# Matching a Basic, Greasy Surface: A Minibinder Against UT41_C0001G0004

The target is UT41_C0001G0004, a bacterial protein of the UPF0102 family. The binder is a 92-residue minibinder that meets it with two helices. The site poses a mixed problem: positively charged side chains stand beside greasy ones, and a polar loop runs along one edge. A binder has to answer charge with charge, cover the greasy parts, and satisfy the loop's hydrogen-bonding groups. Every structure and every binding effect described here is computed; none has been measured.

Target sequence: MTDHLQTGSLGEDVACAYLSSIGYTILSRNAREKFGEIDIIAKDPDGILVFVEVKTLSSPEFLFPEDNLTRAKFKKLSRTCLAYANAHPELVDSQLGWRIDLVAIVVNPPYSTTPDAHLFQYGKNNFAISHYKNISLA

Starting binder sequence: GMTPLQKWFKEELKRVIRRAKEALEKYEIEDPDDKEALEDFVELGEMFIKRLEIPSDDEEVLRLMDNLVPRASPIKDEAEDIINRLEEKARQ

Co-folded model of the target and the binder:
Amino acid sequence: MTDHLQTGSLGEDVACAYLSSIGYTILSRNAREKFGEIDIIAKDPDGILVFVEVKTLSSPEFLFPEDNLTRAKFKKLSRTCLAYANAHPELVDSQLGWRIDLVAIVVNPPYSTTPDAHLFQYGKNNFAISHYKNISLA
Amino acid sequence: GMTPLQKWFKEELKRVIRRAKEALEKYEIEDPDDKEALEDFVELGEMFIKRLEIPSDDEEVLRLMDNLVPRASPIKDEAEDIINRLEEKARQ
């Protein structure tokens, strides 16, 4: 229980540090909306409003979007993000709009053989990060 | 004023909101995800209508609202699909 909560909080810290390192600007964390919560709200380097879902696991395997989000959970996240965008039109570029990303994080992976993961050191720990842009569950 | 797309979508939202409210009152909705989706849609749809009704002559604001319509349309479609399934079940 305690490790799960600390791992989740650490995962969000790591996700913010990672996103900042690649030029994102963090606008808000753990934003509470009527329809749900948004883990991270950011702007990418092009100024696109990005809502980021963070998944932190102790498993050494990296997760695909289908493995991290059920259809129902993604639909609820989508409604939450739309509500936020509607309430904050000043943050939404009229041409570029907004998107939802998934950042999947494996804490202290036992090996580093996965070529698609970004290896990221934060504090005393190593992380394997998979960043999926503009996710959609058809 | 509103663009033709915005006027059309406002009327679509009103129609499906009315149906959703009726379904929430009329049916025992067994799937909690479906019930939550309808409840969320009613509230979000009403917020969207209020936003669309704010007058603007600013082309950027009008374009922003036009770009939000396709993002909101799948949520309306989900609600409509749920309502259609409930109505079909009731006829059986």

On the target, K34, K75, K76 and R79 supply positive charge. F35, L82, A83, P89 and V92 supply greasy surface, and the loop from S94 to W98 is the polar edge. In the starting model, binder helix 2 lies over the charged and greasy part, while helix 3 runs from the loop back to K75 and R79. Each trial below is compared with the baseline, meaning the best design so far.

## Trial 1: E36Q/E43G

Both edits are on helix 2. E36 packs on target K76 and forms a salt bridge with it; E43 does the same with target K34 and also packs on F35. With E36Q/E43G, this binder is predicted to grip the target far worse, so the baseline stays as it was. The model no longer settles on a trustworthy placement, so no new contacts can be read. A likely reason is that two negative charges facing lysines are gone, though the pair can't be split into shares.

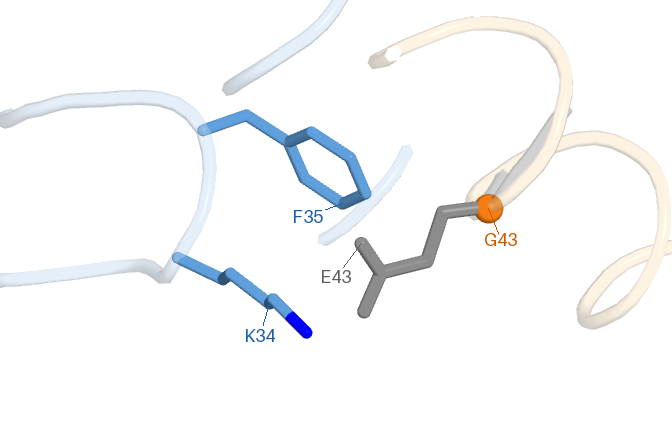
Close-up of E43G beside target K34 and F35, with the old side chain gray, the new one orange and the target's residues blue. These views use one predicted model apiece and draw its polar contacts as dashes; a bond that most other predictions lack is treated as absent in the text.

## Trial 2: D40P/E60H

D40, on helix 2, packs on target F35 and R79 and has a salt bridge with R79. E60, on helix 3, only brushes target S94. D40P/E60H seems to leave predicted affinity about intact, and neither edit is kept. P40 still packs on F35 but loses the salt bridge. H60 packs on S94 and hydrogen-bonds to the backbone of V92. Elsewhere, the backbone of binder E36 gains a hydrogen bond to R79, while N67 loses its bond to the S94 backbone. Gains and losses may simply offset each other.

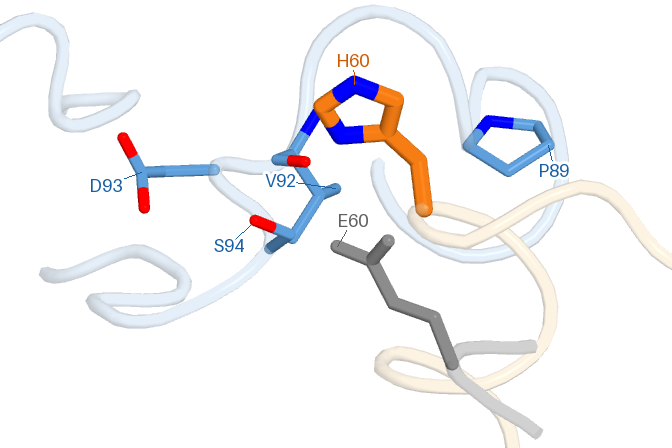
Close-up of E60H near target P89, V92, D93 and S94, with the old binder laid onto the new pose.

## Trial 3: N67Q

N67, on helix 3, hydrogen-bonds to the backbone of target S94. N67Q vs. the baseline: stronger, by prediction. The edit is kept, and the baseline now carries Q67. The new side chain makes the same listed hydrogen bond, so the contacts don't explain the gain. Glutamine has the same amide group on a longer chain, and that extra reach may suit the loop.

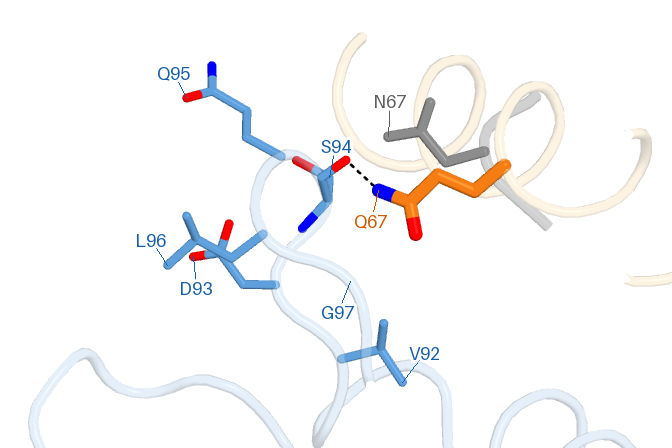
Close-up of N67Q against the target loop, showing V92, D93, S94, Q95, L96 and G97.

## Trial 4: R51E

R51, near the end of helix 2, hydrogen-bonds to target N86. What R51E does, basically, is reduce predicted binding by a large margin, so R51 stays. E51 is left with only a glancing contact to N86. Binder D40 also loses a salt bridge with target K76, although E78 gains one with K75. Losing one hydrogen bond seems too little to account for so large a drop; the switch from positive to negative charge is the likelier cause.

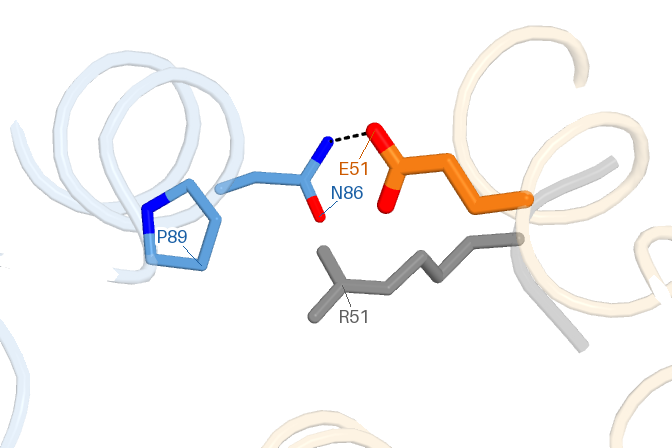
Close-up of R51E beside target N86 and P89.

## Trial 5: R63E

R63, on helix 3, packs on target S94 and hydrogen-bonds to it. Honestly, the R63E mutant looks like a wash in predicted binding, and the baseline is unchanged. E63 keeps both contacts with S94 and adds a hydrogen bond to Q95. Because these target side chains are polar but uncharged, they can probably accommodate either sign of charge.

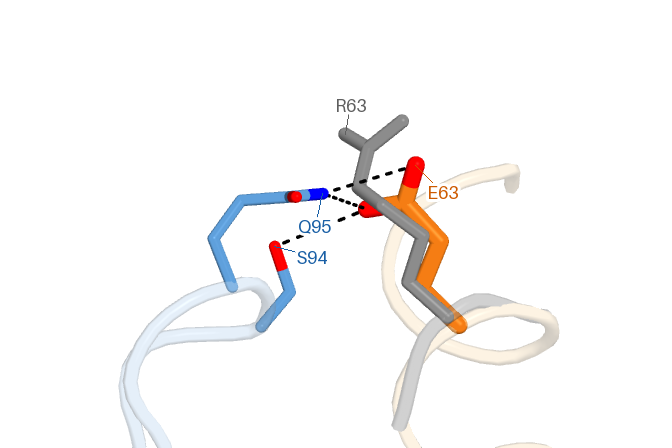
Close-up of R63E beside target S94 and Q95.

## Trial 6: L64F

L64, next along helix 3, packs on target V92 and S94. Upon L64F, the complex with the target is expected to form about as readily as before, and the baseline keeps L64. F64 packs on P89 and V92 instead. Both side chains are greasy, which may be all this patch asks for.

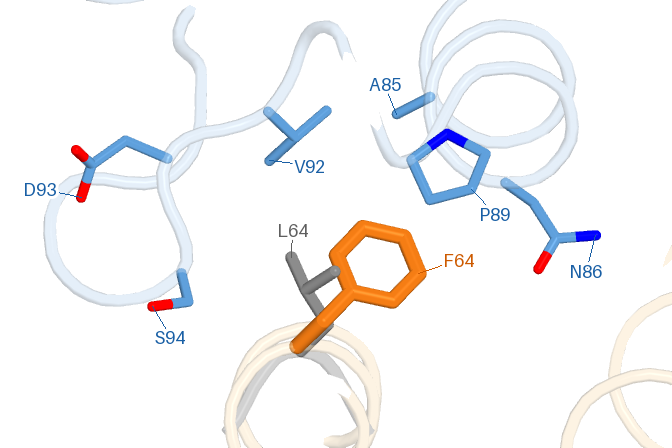
Close-up of L64F near target A85, N86, P89, V92, D93 and S94.

## Trial 7: E36Y

E36 again packs on target K76 and holds it in a salt bridge. With E36Y, this binder is predicted to grip the target far worse, and E36 remains. No placement of the variant is reliable enough to show what Y36 touches. Tyrosine is bulkier and carries no negative charge to pair with the lysine, so the lost charge is a reasonable suspect.

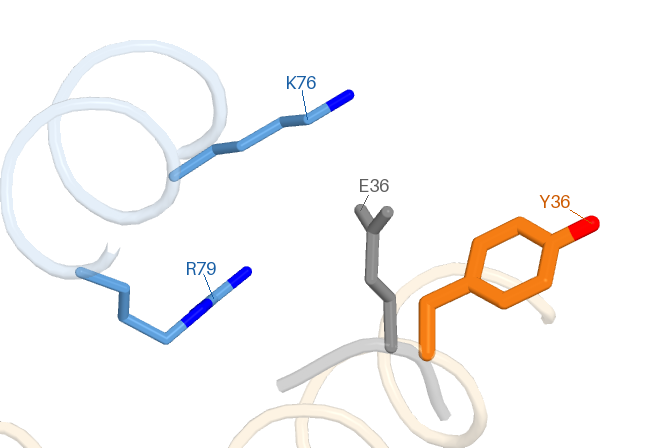
Close-up of E36Y near target K76 and R79.

## Trial 8: E43S/L44F

E43 packs on target K34 and F35 and has a salt bridge with K34. Its neighbor L44 packs on F35, R79 and A83. E43S/L44F seems to diminish predicted affinity severely, and neither edit is carried forward. Once more the modelled pose can't be trusted. Serine cannot replace the salt bridge and phenylalanine is larger than leucine; either change could matter, and this trial doesn't separate them.

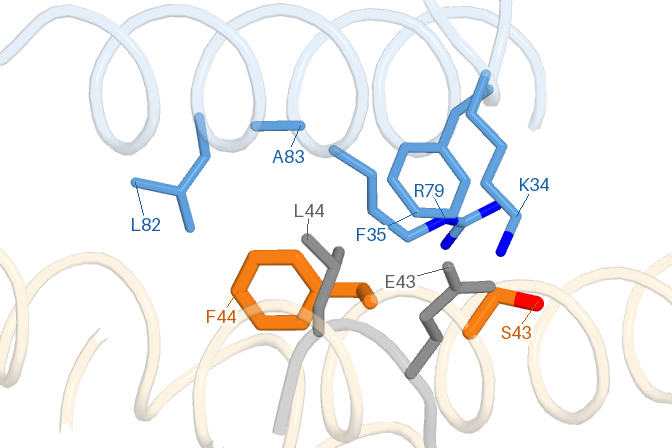
Close-up of E43S and L44F with target K34, F35, R79, L82 and A83.

## Trial 9: R51Q/R71Q

R51 hydrogen-bonds to target N86. R71, on helix 3, packs on target W98 and hydrogen-bonds to its backbone. R51Q/R71Q vs. the baseline: modelled as stronger. Both edits are kept. Q51 merely skims N86, while Q71 keeps the W98 contacts and adds a hydrogen bond to the W98 side chain. Nearby, E60 gains a hydrogen bond to S94, and Q67 trades its bond to the S94 backbone for packing on S94 and Q95. The closer fit at the loop may account for the gain, but the two edits arrive together and can't be credited separately.

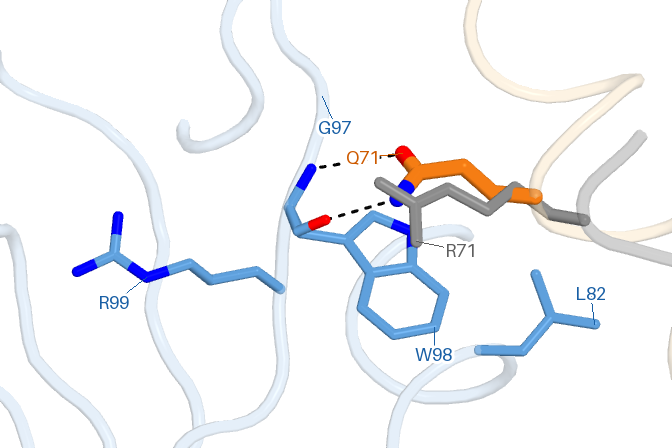
Close-up of R71Q near target L82, G97, W98 and R99.

## Trial 10: Q51N

Q51 now has only a slight contact with target N86. What Q51N does, basically, is leave predicted binding about as it was, so Q51 stays. N51 sits just as loosely beside N86. Swapping one uncharged amide for a shorter one probably changes little where so little is touched.

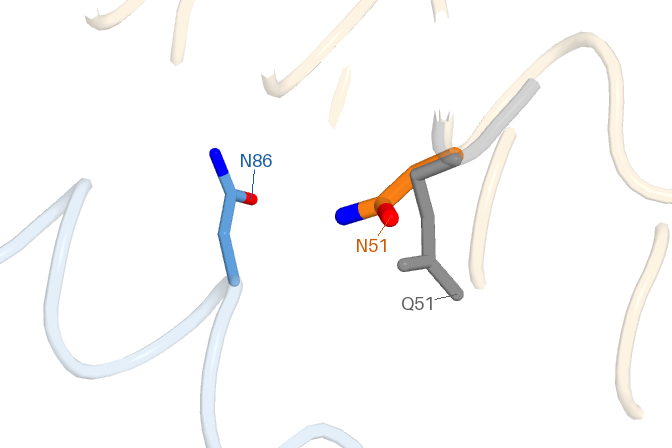
Close-up of Q51N beside target N86.

## Trial 11: E78D

E78, at the far end of helix 3's contacts, packs on target K75 and has a salt bridge with R79. Honestly, the E78D mutant looks like an improvement in predicted binding, and the baseline now carries D78. The shorter acid still packs on K75 but forms its salt bridge there rather than with R79. Negative charge is preserved; the shorter side chain may fit this partner better.

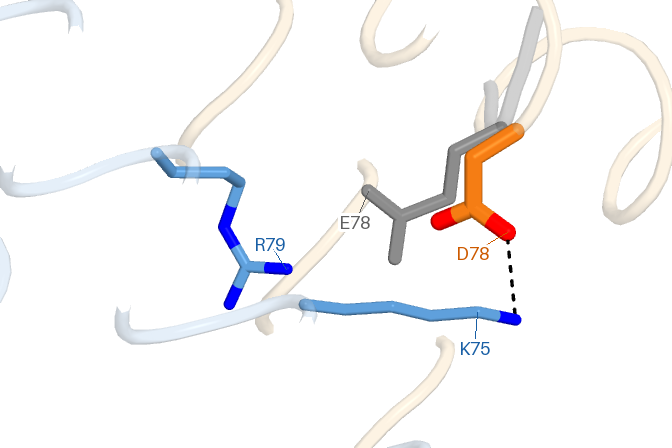
Close-up of E78D between target K75 and R79.

## Trial 12: M47E/A72G

M47, on helix 2, packs on target F35. Binder A72, on helix 3, packs on target L82. Upon M47E/A72G, the complex with the target is expected to form far less readily, and both original residues stay. There is no dependable pose from which to read new contacts. The edits put a charge where a greasy side chain met an aromatic ring, and remove a small greasy contact. Either may contribute.

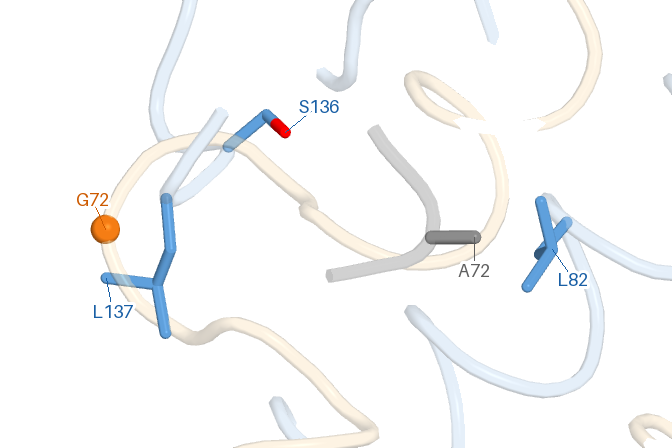
Close-up of A72G near target L82, S136 and L137, with the variant laid onto the earlier design's pose.

## Trial 13: E36A

In the current baseline, E36 packs on target K76 and forms salt bridges with both K76 and R79. With E36A, this binder is predicted to grip the target worse, a plain loss, so E36 stays. A36 is left with a marginal contact to R79, and binder I75 stops packing on target S78. Alanine has no charge to offer the two basic residues, which likely explains the loss.

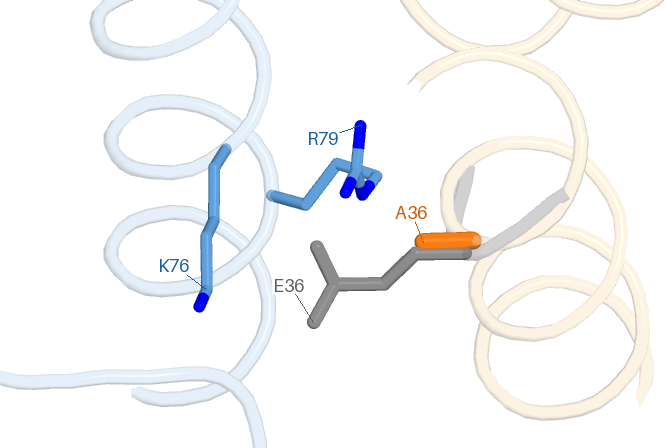
Close-up of E36A near target K76 and R79.

## Trial 14: E43D

E43 packs on target K34 and F35 and has a salt bridge with K34. E43D seems to leave predicted affinity about intact, and the baseline keeps E43. D43 retains the salt bridge and the packing on F35, while Q51 gains a hydrogen bond to the backbone of N86. The preserved negative charge probably matters more here than the length of the chain.

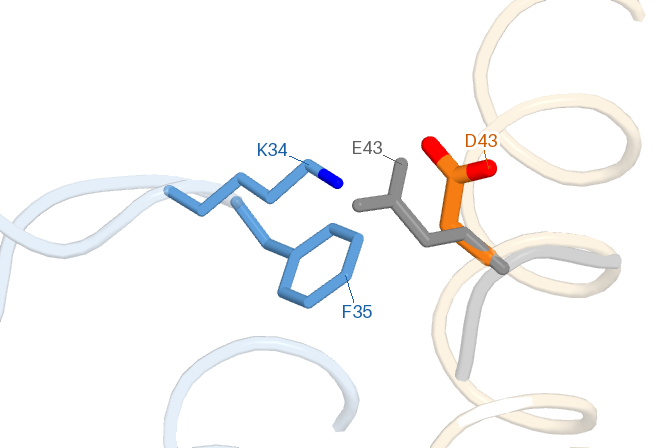
Close-up of E43D beside target K34 and F35.

## Trial 15: E43D/S73Q

E43 has the contacts just described; S73, on helix 3, has no lasting contact with the target. E43D/S73Q vs. the baseline: about equivalent, by prediction. Neither edit is kept. D43 again holds K34 and packs on F35, and Q73 finds no stable partner on the target. A side chain that doesn't meet the target would be expected to have little direct effect.

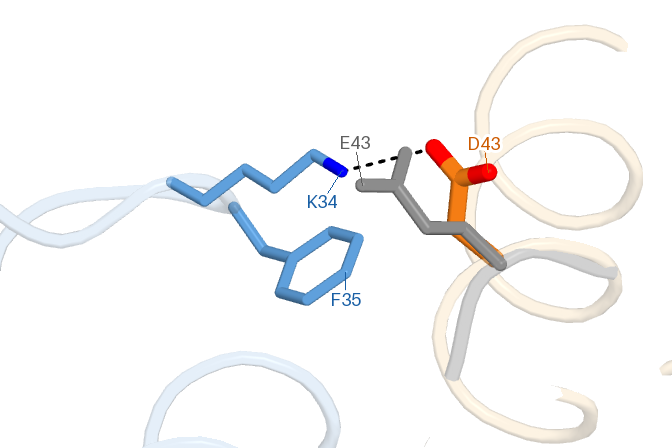
Close-up of E43D, from the E43D/S73Q pair, beside target K34 and F35.

## Trial 16: Q51N

This edit returns, now on a baseline with D78. Q51 still touches target N86 only lightly. What Q51N does, basically, is leave predicted binding about where it was, and Q51 stays. This time N51 hydrogen-bonds to the backbone of N86, yet the added contact brings no clear predicted benefit.

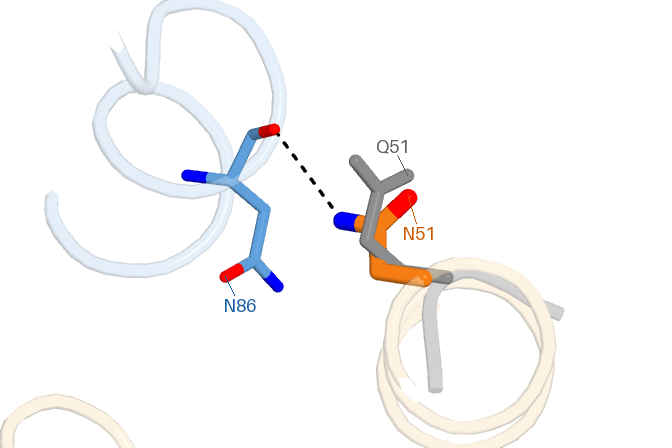
Close-up of Q51N and target N86 in the D78 background.

## Trial 17: E36K/F48Y

E36 pairs with target K76 and R79, while F48, also on helix 2, packs on target N86. Honestly, the E36K/F48Y mutant looks like a large step backward in predicted binding, and neither edit is kept. The model gives no firm position for either new side chain. Lysine would put positive charge near two positive residues, so repulsion is a likely factor; the share due to F48Y is unknown.

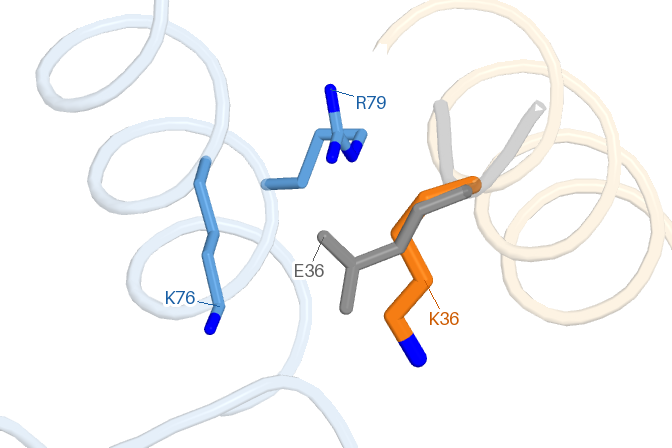
Close-up of E36K near target K76 and R79.

## Trial 18: E43D/M47E

E43 holds target K34 and packs on F35, which M47 also covers. Upon E43D/M47E, the complex with the target is predicted to form far less readily, and the baseline stands. D43 keeps all the contacts E43 had, but E47 has no stable contact with the target. Since E43D alone changes little, suspicion falls on M47E, which replaces a greasy contact with a charged side chain.

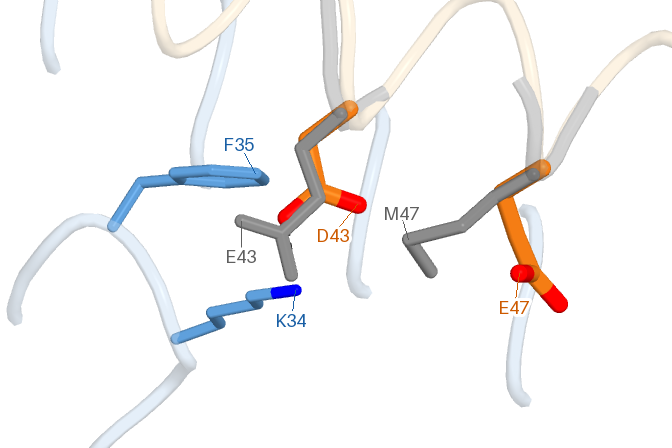
Close-up of E43D and M47E beside target K34 and F35.

## The Best Design

The overall best is the baseline from trial 11. It differs from the start by R51Q, N67Q, R71Q and E78D, and is predicted to bind far better than the starting design.

Final binder sequence: GMTPLQKWFKEELKRVIRRAKEALEKYEIEDPDDKEALEDFVELGEMFIKQLEIPSDDEEVLRLMDQLVPQASPIKDDAEDIINRLEEKARQ

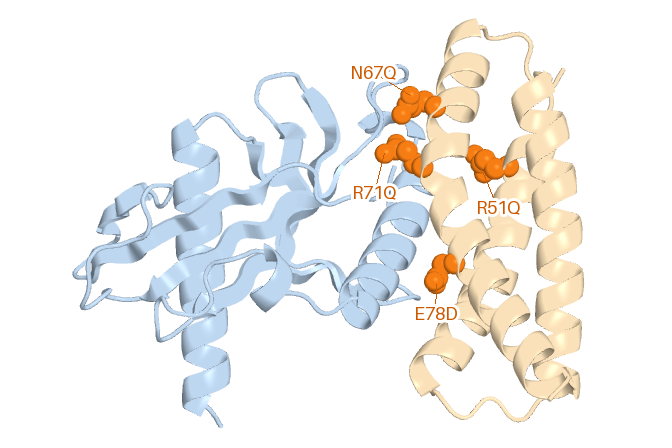
The whole final complex, with the target pale blue, the binder pale orange, and the side chains that differ from the start shown as orange spheres.

## What This Target Wants from a Binder

The predictions favor negative charge facing the target's basic patch. Position 36 is the clearest case: glutamate serves K76 and R79, alanine alone is worse, and tyrosine alone is far worse. Glutamine and lysine also fare badly there, though each came with a second edit. At 43, glutamate and aspartate do about equally well opposite K34. At 78, aspartate is favored over glutamate. The salt bridge from D40 looks less essential, since D40P was tolerated alongside E60H.

Over F35, the predictions favor a greasy side chain at 47 and speak against glutamate. L44 shares that surface, but its own importance was never isolated. At 64, leucine and phenylalanine both suit P89 and V92.

Along the S94 to W98 loop, uncharged polar side chains do well: glutamine at 67 is favored over asparagine, and glutamine at 71 belongs to a favorable pair. Position 63 accepts either charge. At 51, near N86, glutamine and asparagine are interchangeable, while glutamate is best avoided.